# Side-chain changes in a minibinder designed against arginyl-tRNA synthetase

The target is arginyl-tRNA synthetase, modelled with this sequence: MVVFNTTFLDREEVNEMNGLVGKPFPLLTKIKLGGVGSRRMIIHNVSENFKSLLNVVSDINYVNIELRPNGIIVRLTQQLNRFSWVIPYYKLSIFNADYFSIHSDGSYIQLVKSKNSSVSKKFLQNLMFLKATSNSSYEVK

The starting design is an 82-residue minibinder: SSYEFSEYIEDYFNKVAKLVLSKIPEEELEKVDEEESDEDKRVEKVAELFEEKAGVPISEGFYYHLYHLLIPDFDFYDYFNQ

The predicted pose of the binder on its target:
Amino acid sequence: MVVFNTTFLDREEVNEMNGLVGKPFPLLTKIKLGGVGSRRMIIHNVSENFKSLLNVVSDINYVNIELRPNGIIVRLTQQLNRFSWVIPYYKLSIFNADYFSIHSDGSYIQLVKSKNSSVSKKFLQNLMFLKATSNSSYEVK
Amino acid sequence: SSYEFSEYIEDYFNKVAKLVLSKIPEEELEKVDEEESDEDKRVEKVAELFEEKAGVPISEGFYYHLYHLLIPDFDFYDYFNQ
């Protein structure tokens, strides 16, 4: 499980994140994909390791997802702090049922599915395409 | 619903962006990528390129759509749900 405190840019952290999931997409690609960031979504539940990163007082907890060439970055905000959970596609499992759930290495974040807190159809299509294409490119399941 | 309306607007702006993109040499966008590290300034430079190739100023709504396209942490849907 790889989680960075990304409240302020740290060159070494940025390099580690890029090594795990690839550099940000070029501007041309971002436009062709129709954006590579999800809307913010409301956390329903998380695995134990994430509980300290949630707001403790009745504030709503949000995440959003950034697409990268070789994985995703799940970003959480706790008051003024920003955390990034970095997941290569080969370690990523998505469950889209009663909740939209992100799983990797036994850690998880479950997101509310509602009209105001759901990934767009286009974003999900892009995510699933990138995940499937990445696995095929490596010839490793 | 407002969620479906927001997706309709997003889809419309994506089509407009792709149309104007066809008029911008890829090298100009690659230069912005290489030369500008500040995300807000990247949006400004892309907007300038779009206005130049379109021959008209871009709307405020489309300008905010460029933020959505280029900055992963921007919430485009909140802008249009007011």

Every structure and every effect on binding described here is a computational prediction, not a measurement.

## 1. Position 33

The first candidate changes D to Y at position 33, in the binder's second helix. D33 rests against target L27 and hydrogen-bonds to its backbone.

Predicted affinity falls sharply, so the starting design remains the best design so far. Y33 still touches L27 and forms a hydrogen bond to target K30, but the backbone bond is gone, as is the contact of binder V32 with L27. The new bond apparently cannot replace the close fit of the short aspartate.

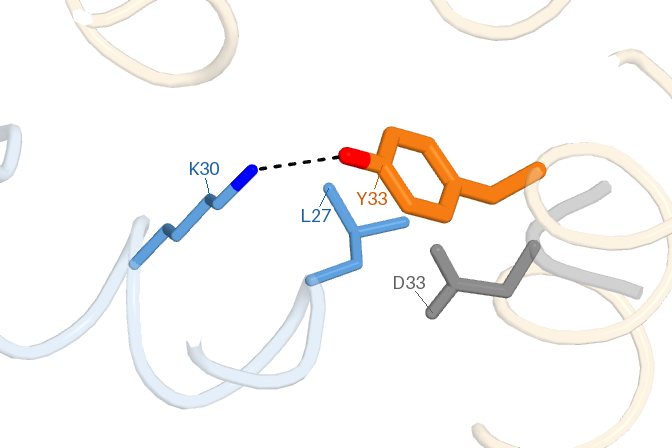
D to Y at position 33 near target L27 and K30, with the old binder laid onto the new pose; the old side chain is gray, the new one orange and target residues blue. The close-ups each come from a single predicted structure, whose polar contacts are dashed; some don't hold up in repeat predictions, and the text doesn't count them.

## 2. Position 70

The change is L to H at position 70, in the fourth helix. L70 lies against target L27, K30 and I31, and its backbone hydrogen-bonds to K30.

The candidate ranks far worse and is dropped. Its pose is too uncertain for new contacts to be read. A polar imidazole is probably a poor substitute for leucine against the hydrocarbon side chains of L27 and I31.

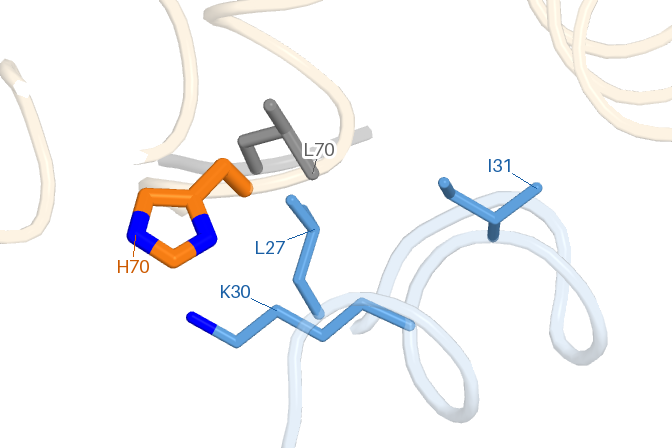
L to H at position 70, with target L27, K30 and I31.

## 3. Position 33

Here the starting design takes D to F at position 33, replacing the aspartate that touches target L27 and bonds to its backbone.

The predicted effect is strongly negative, and the change is rejected. F33 contacts L27 but cannot form a side-chain hydrogen bond, and binder V32 again loses L27. Both aromatic replacements thus give up the same interactions, suggesting that a small hydrogen-bond acceptor serves this site better than added hydrophobic bulk.

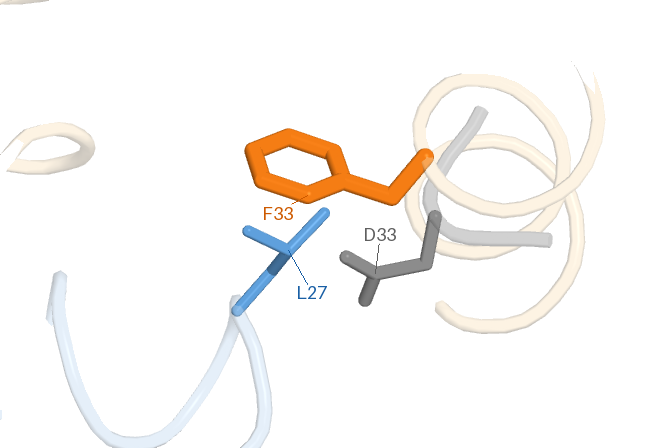
D to F at position 33 beside target L27, with the old binder laid onto the new pose.

## 4. Position 72

This candidate changes P to K at position 72, in the loop after the fourth helix. P72 sits against target V36 and E66, with a backbone hydrogen bond to N64.

Predicted affinity is much lower, and the proline stays. K72 preserves those contacts but brings a positive charge close to target R75. Repulsion is one likely cost; another is the loss of the proline ring, which restricts the backbone and may hold the loop in shape.

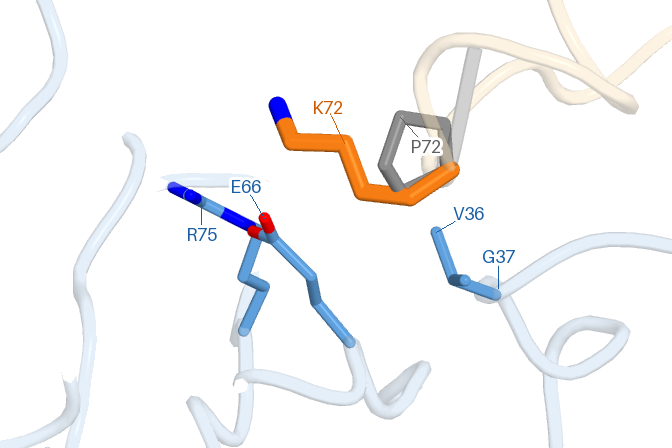
P to K at position 72, among target V36, G37, E66 and R75.

## 5. Positions 21 and 69

Two changes come together: L to Y at position 21 and L to F at position 69. L21, in the first helix, touches target L28, I31 and K32, while L69, in the fourth, touches I31 and G34.

The pair is predicted to diminish binding greatly and is discarded. The pose shifts, leaving Y21 with only I31 and moving F69 off I31 to lie against G34 and G35. The rings may be too bulky to fit around I31, though their separate effects are unknown.

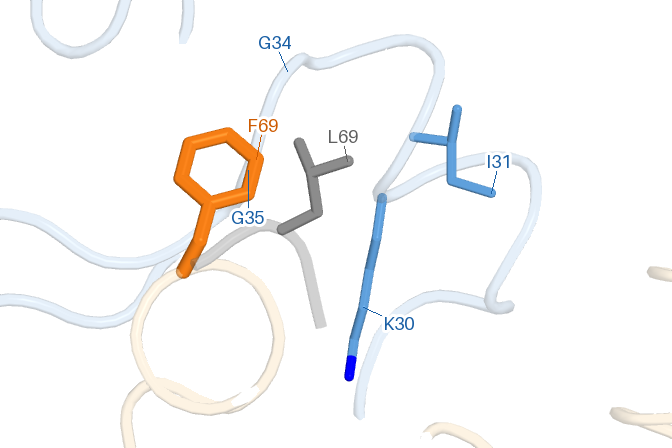
L to F at position 69, with target K30, I31, G34 and G35.

## 6. Position 50

In the third helix, the change is F to L at position 50. The phenylalanine leans on target I31.

The candidate ranks about level with the starting design, which is retained. L50 makes no lasting contact with the target, while binder E10 gains a salt bridge to target R39. The contact between F50 and I31 seems dispensable, or else gains elsewhere offset its loss.

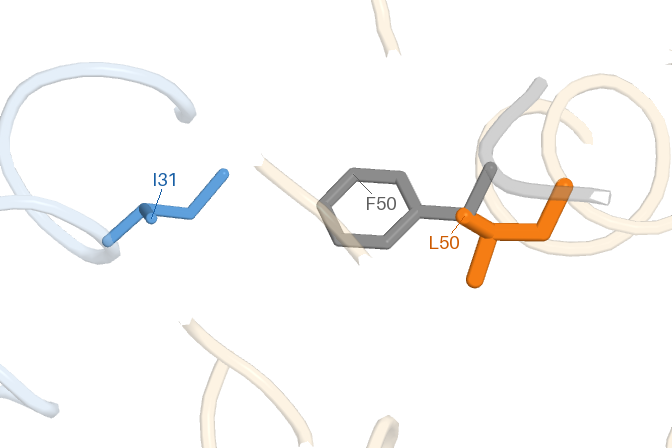
F to L at position 50, near target I31.

## 7. Positions 33 and 69

This candidate combines D to G at position 33 with L to H at position 69. D33 contacts target L27 and bonds to its backbone; L69 covers I31 and G34.

Predicted affinity falls steeply, and neither change is kept. The binder adopts a different pose, in which G33 only grazes L27 and H69 lies against G34 and G35, away from I31. Either change could be responsible, since each repeats a loss seen in earlier candidates with much lower predicted affinity.

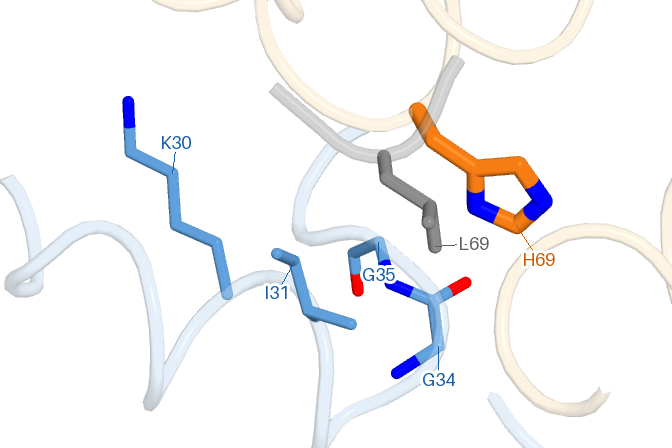
L to H at position 69, with target K30, I31, G34 and G35.

## 8. Positions 17 and 77

The changes are A to E at position 17 and Y to F at position 77. A17, in the first helix, scarcely reaches target I31, and Y77, in the terminal loop, rests on target R39.

Predicted affinity is essentially unchanged, so the starting design stands. E17 contacts I31 and forms a salt bridge with target K122, while F77 stays on R39. Binder K18, L21 and F50 lose contacts, which may cancel the gains. An added salt bridge does not guarantee a better ranking.

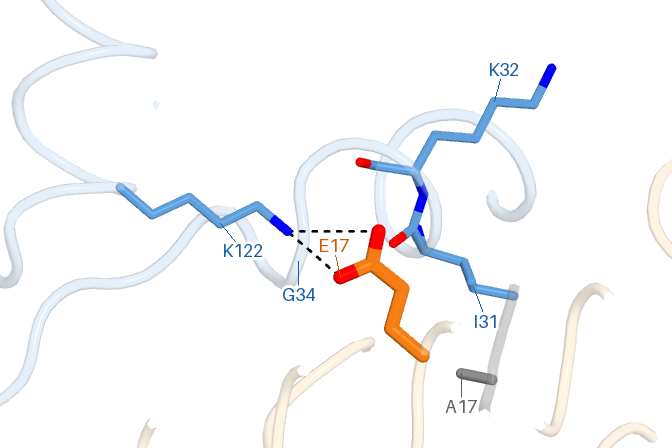
A to E at position 17, with target I31, K32, G34 and K122.

## 9. Position 10

Next comes E to Y at position 10, a first-helix residue that only brushes target G34.

The predicted effect is neutral, and the change is not adopted. Y10 hydrogen-bonds to the backbone of G34 and binder F76 reaches target R39, but binder Y77 leaves that arginine. The interface appears to trade contacts with no net benefit.

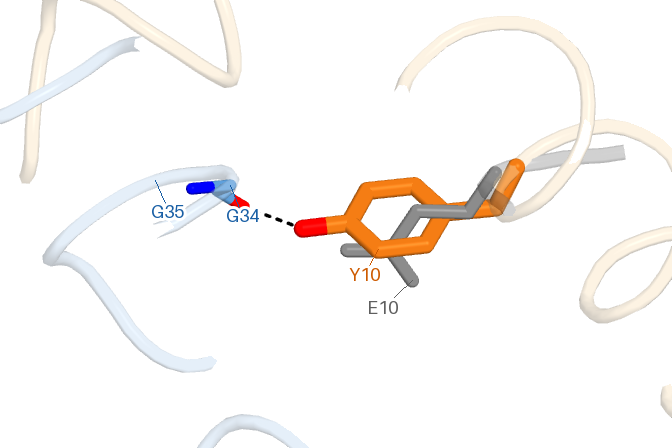
E to Y at position 10, beside target G34 and G35.

## 10. Positions 77 and 81

The terminal loop receives Y to W at position 77 and N to T at position 81. Y77 lies on target R39, whereas N81 has no stable contact with the target.

This candidate ranks much like the starting design and does not replace it. W77 remains on R39, and T81 likewise finds no steady partner. Since tyrosine, phenylalanine and tryptophan all reach R39, the kind of ring seems to matter little in this pose.

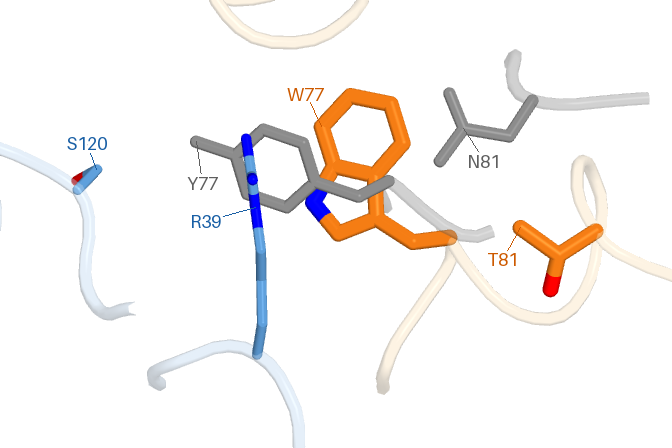
Y to W at position 77 and N to T at position 81, with target R39 and S120.

## 11. Position 43

The change is V to A at position 43, in the third helix. V43 makes no consistent contact with the target.

Predicted affinity rises, and this candidate becomes the best design so far. A43 has no steady target contact either, but the pose shifts: binder E26 forms a salt bridge with target K32, binder L29 reaches I31, and binder E39 meets P24. Some contacts of the first helix are lost. The effect is presumably indirect, perhaps because the smaller side chain lets the helices settle differently.

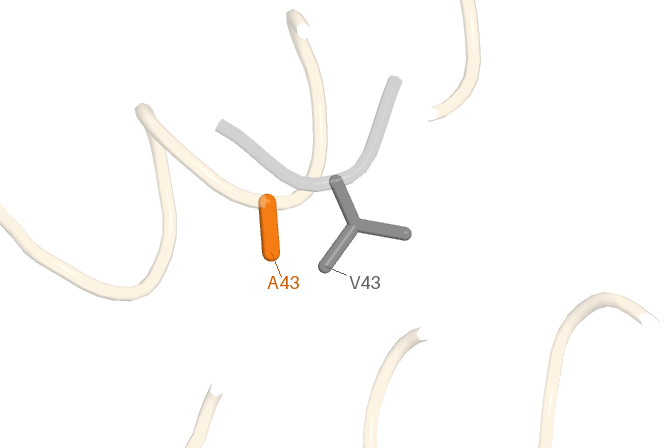
V to A at position 43, with no target residue close enough to be drawn.

## 12. Positions 13 and 17

With A43 in place, the first helix takes F to N at position 13 and A to V at position 17. F13 makes only glancing contact with target R39, as A17 does with I31.

The pair is predicted to boost binding, and both changes enter the best design so far. N13 hydrogen-bonds to the backbone of target G34, and V17 fits against I31. Binder L69 also meets I31, and binder F76 gains target R40 and Y62. Asparagine suits an exposed backbone and valine a hydrophobic neighbour, but neither change can be credited alone.

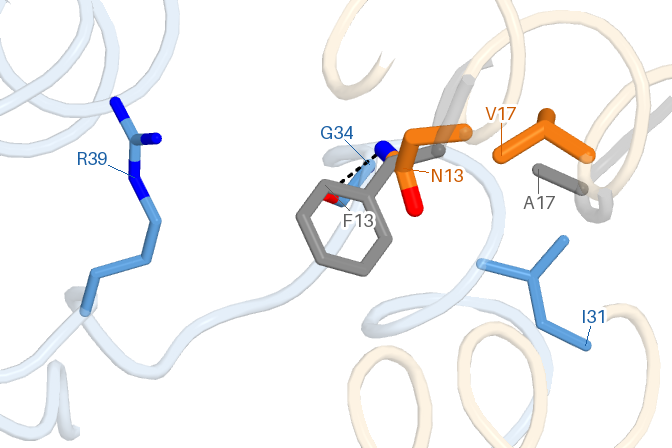
F to N at position 13 and A to V at position 17, with target I31, G34 and R39.

## 13. Positions 26 and 73

The design carrying N13, V17 and A43 now receives E to D at position 26 and D to E at position 73. E26, in the second helix, touches target L28 and pairs with K32; D73, in the loop, pairs with target R75.

The candidate ranks worse and is set aside. Both salt bridges disappear: D26 keeps only L28, and E73 touches R75 but approaches the negative charge of target E66. Binder V17, L69 and L70 also lose I31. The charges are conserved, so side-chain length probably matters at one or both positions.

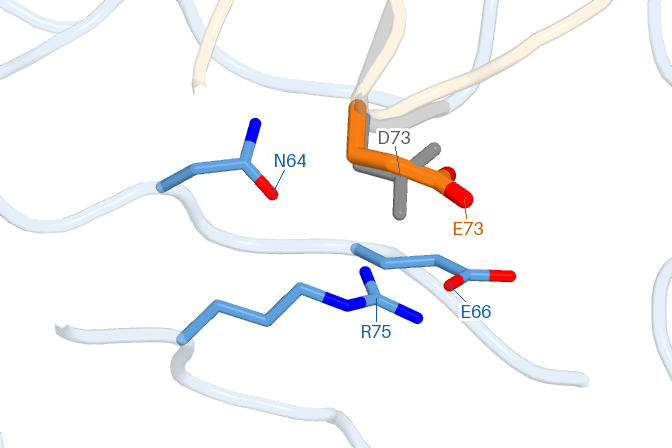
D to E at position 73, with target N64, E66 and R75.

## 14. Positions 17 and 76

The changes are V to Y at position 17 and F to S at position 76. V17 touches target I31. Binder F76 is nestled among target R40, Y62, V63, N64, R75, L76 and T77.

Predicted affinity is far lower, and both changes are dropped. Y17 still reaches I31 and adds G34, but S76 barely meets R40, and binder Y77 loses target T77 and R82. Vacating the site filled by the phenyl ring is the likelier cause, although Y17 may contribute.

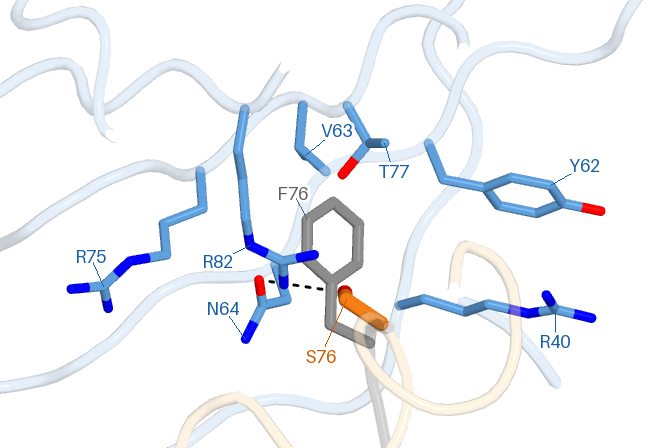
F to S at position 76, with target R40, Y62, V63, N64, R75, T77 and R82.

## 15. Position 39

This candidate changes E to A at position 39, in the third helix. E39 touches target P24 and forms a salt bridge with K30, while lying near the similarly charged target E66.

The predicted effect is negative, so the glutamate stays. A39 hardly reaches K30. In the loop, binder D73 loses target R75 and binder F76 loses R40 and Y62. The link to K30 seems to outweigh any repulsion from E66 and may help seat the binder.

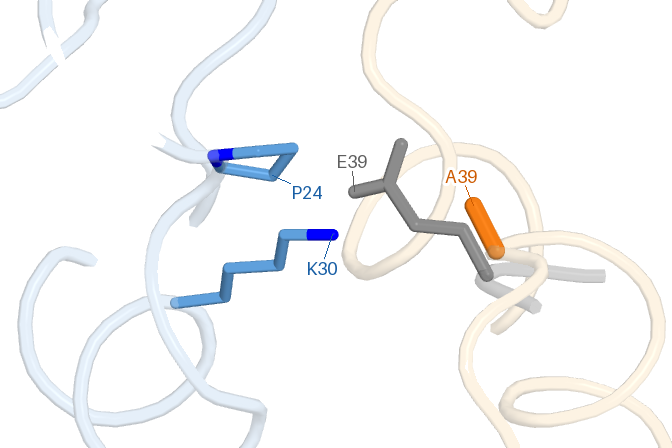
E to A at position 39, with target P24 and K30.

## 16. Position 75

The change is D to E at position 75, in the terminal loop. In the best design so far, D75 only skims target R39 and R40.

Predicted affinity holds roughly steady, and the change is not carried forward. E75 finds no stable partner despite its longer reach. The position appears peripheral in this pose, even though D75 pairs with R40 in the starting design.

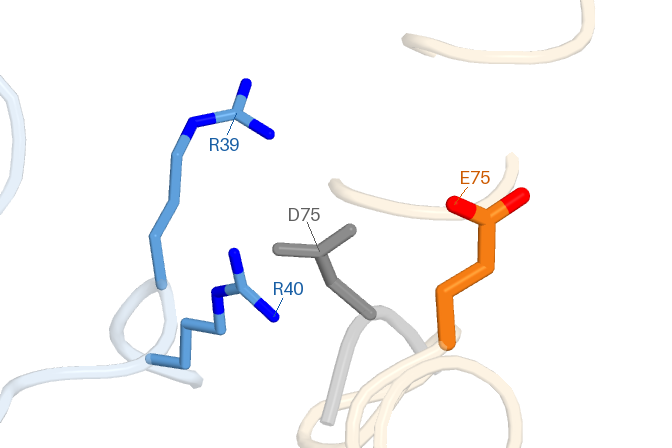
D to E at position 75, near target R39 and R40.

## 17. Position 32

In the second helix, the change is V to K at position 32. The valine sits against target L27.

The candidate ranks much worse and is rejected. No reliable pose emerges, so the contacts of the lysine are unknown. A long, charged side chain plausibly disrupts the hydrophobic packing around L27, much as histidine may at position 70.

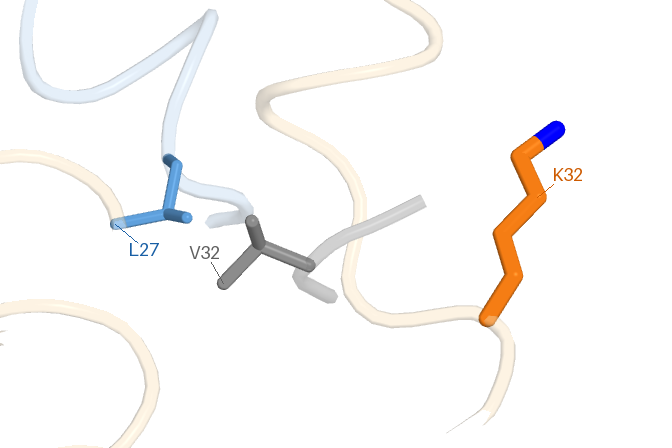
V to K at position 32 beside target L27, with the variant laid onto the earlier design's pose.

## 18. Position 39

Here the change is E to S at position 39, replacing the glutamate that contacts target P24 and pairs with K30.

Predicted affinity falls, leaving the best design so far unchanged. S39 makes only marginal contact with K30, and binder D73 and F76 lose the same partners as with alanine. A small polar group evidently does not suffice, which suggests a need for the reach of glutamate, its charge, or both.

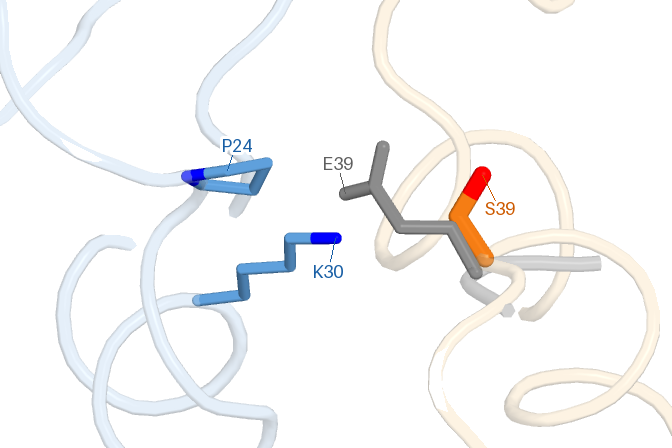
E to S at position 39, with target P24 and K30.

## What the predictions favor

The best design overall is candidate 12, which ranks better than the start and has a confidently predicted interface. It carries F to N at position 13, A to V at position 17 and V to A at position 43.

Its sequence is: SSYEFSEYIEDYNNKVVKLVLSKIPEEELEKVDEEESDEDKRAEKVAELFEEKAGVPISEGFYYHLYHLLIPDFDFYDYFNQ

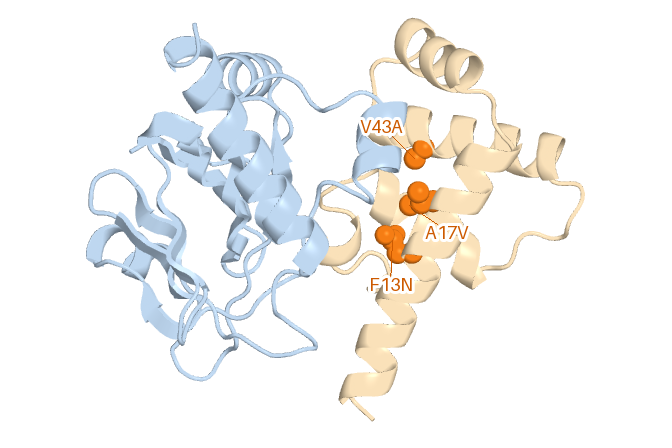
The whole final complex, with the target pale blue, the binder pale orange and the side chains that differ from the start as orange spheres.

The predictions favor aliphatic side chains around target L27 and I31. Binder V32, V46 and L70 meet L27, while V17, L21, L29, L69 and L70 surround I31. Beside this patch, short polar residues bond to the target's backbone: D33 to L27 and, on less direct evidence of benefit, N13 to G34. A small residue at binder position 43 appears to help indirectly.

In the loop, the predictions favor proline at position 72 and, probably, a large hydrophobic ring at position 76 to fill the site by target Y62. Acidic residues of suitable length pair with the target's basic ones: binder E39 with K30, E26 with K32 and D73 with R75. Positions 10, 50, 75, 77 and 81 tolerate the changes tried, though only position 75 is tested in the final pose.

The changes to avoid are polar or charged replacements at binder positions 32 and 70, aromatics at 33, lysine at 72 and small neutral residues at 39. Rings at 21 and 69 and serine at 76 are also suspect, although each is tested only alongside another change.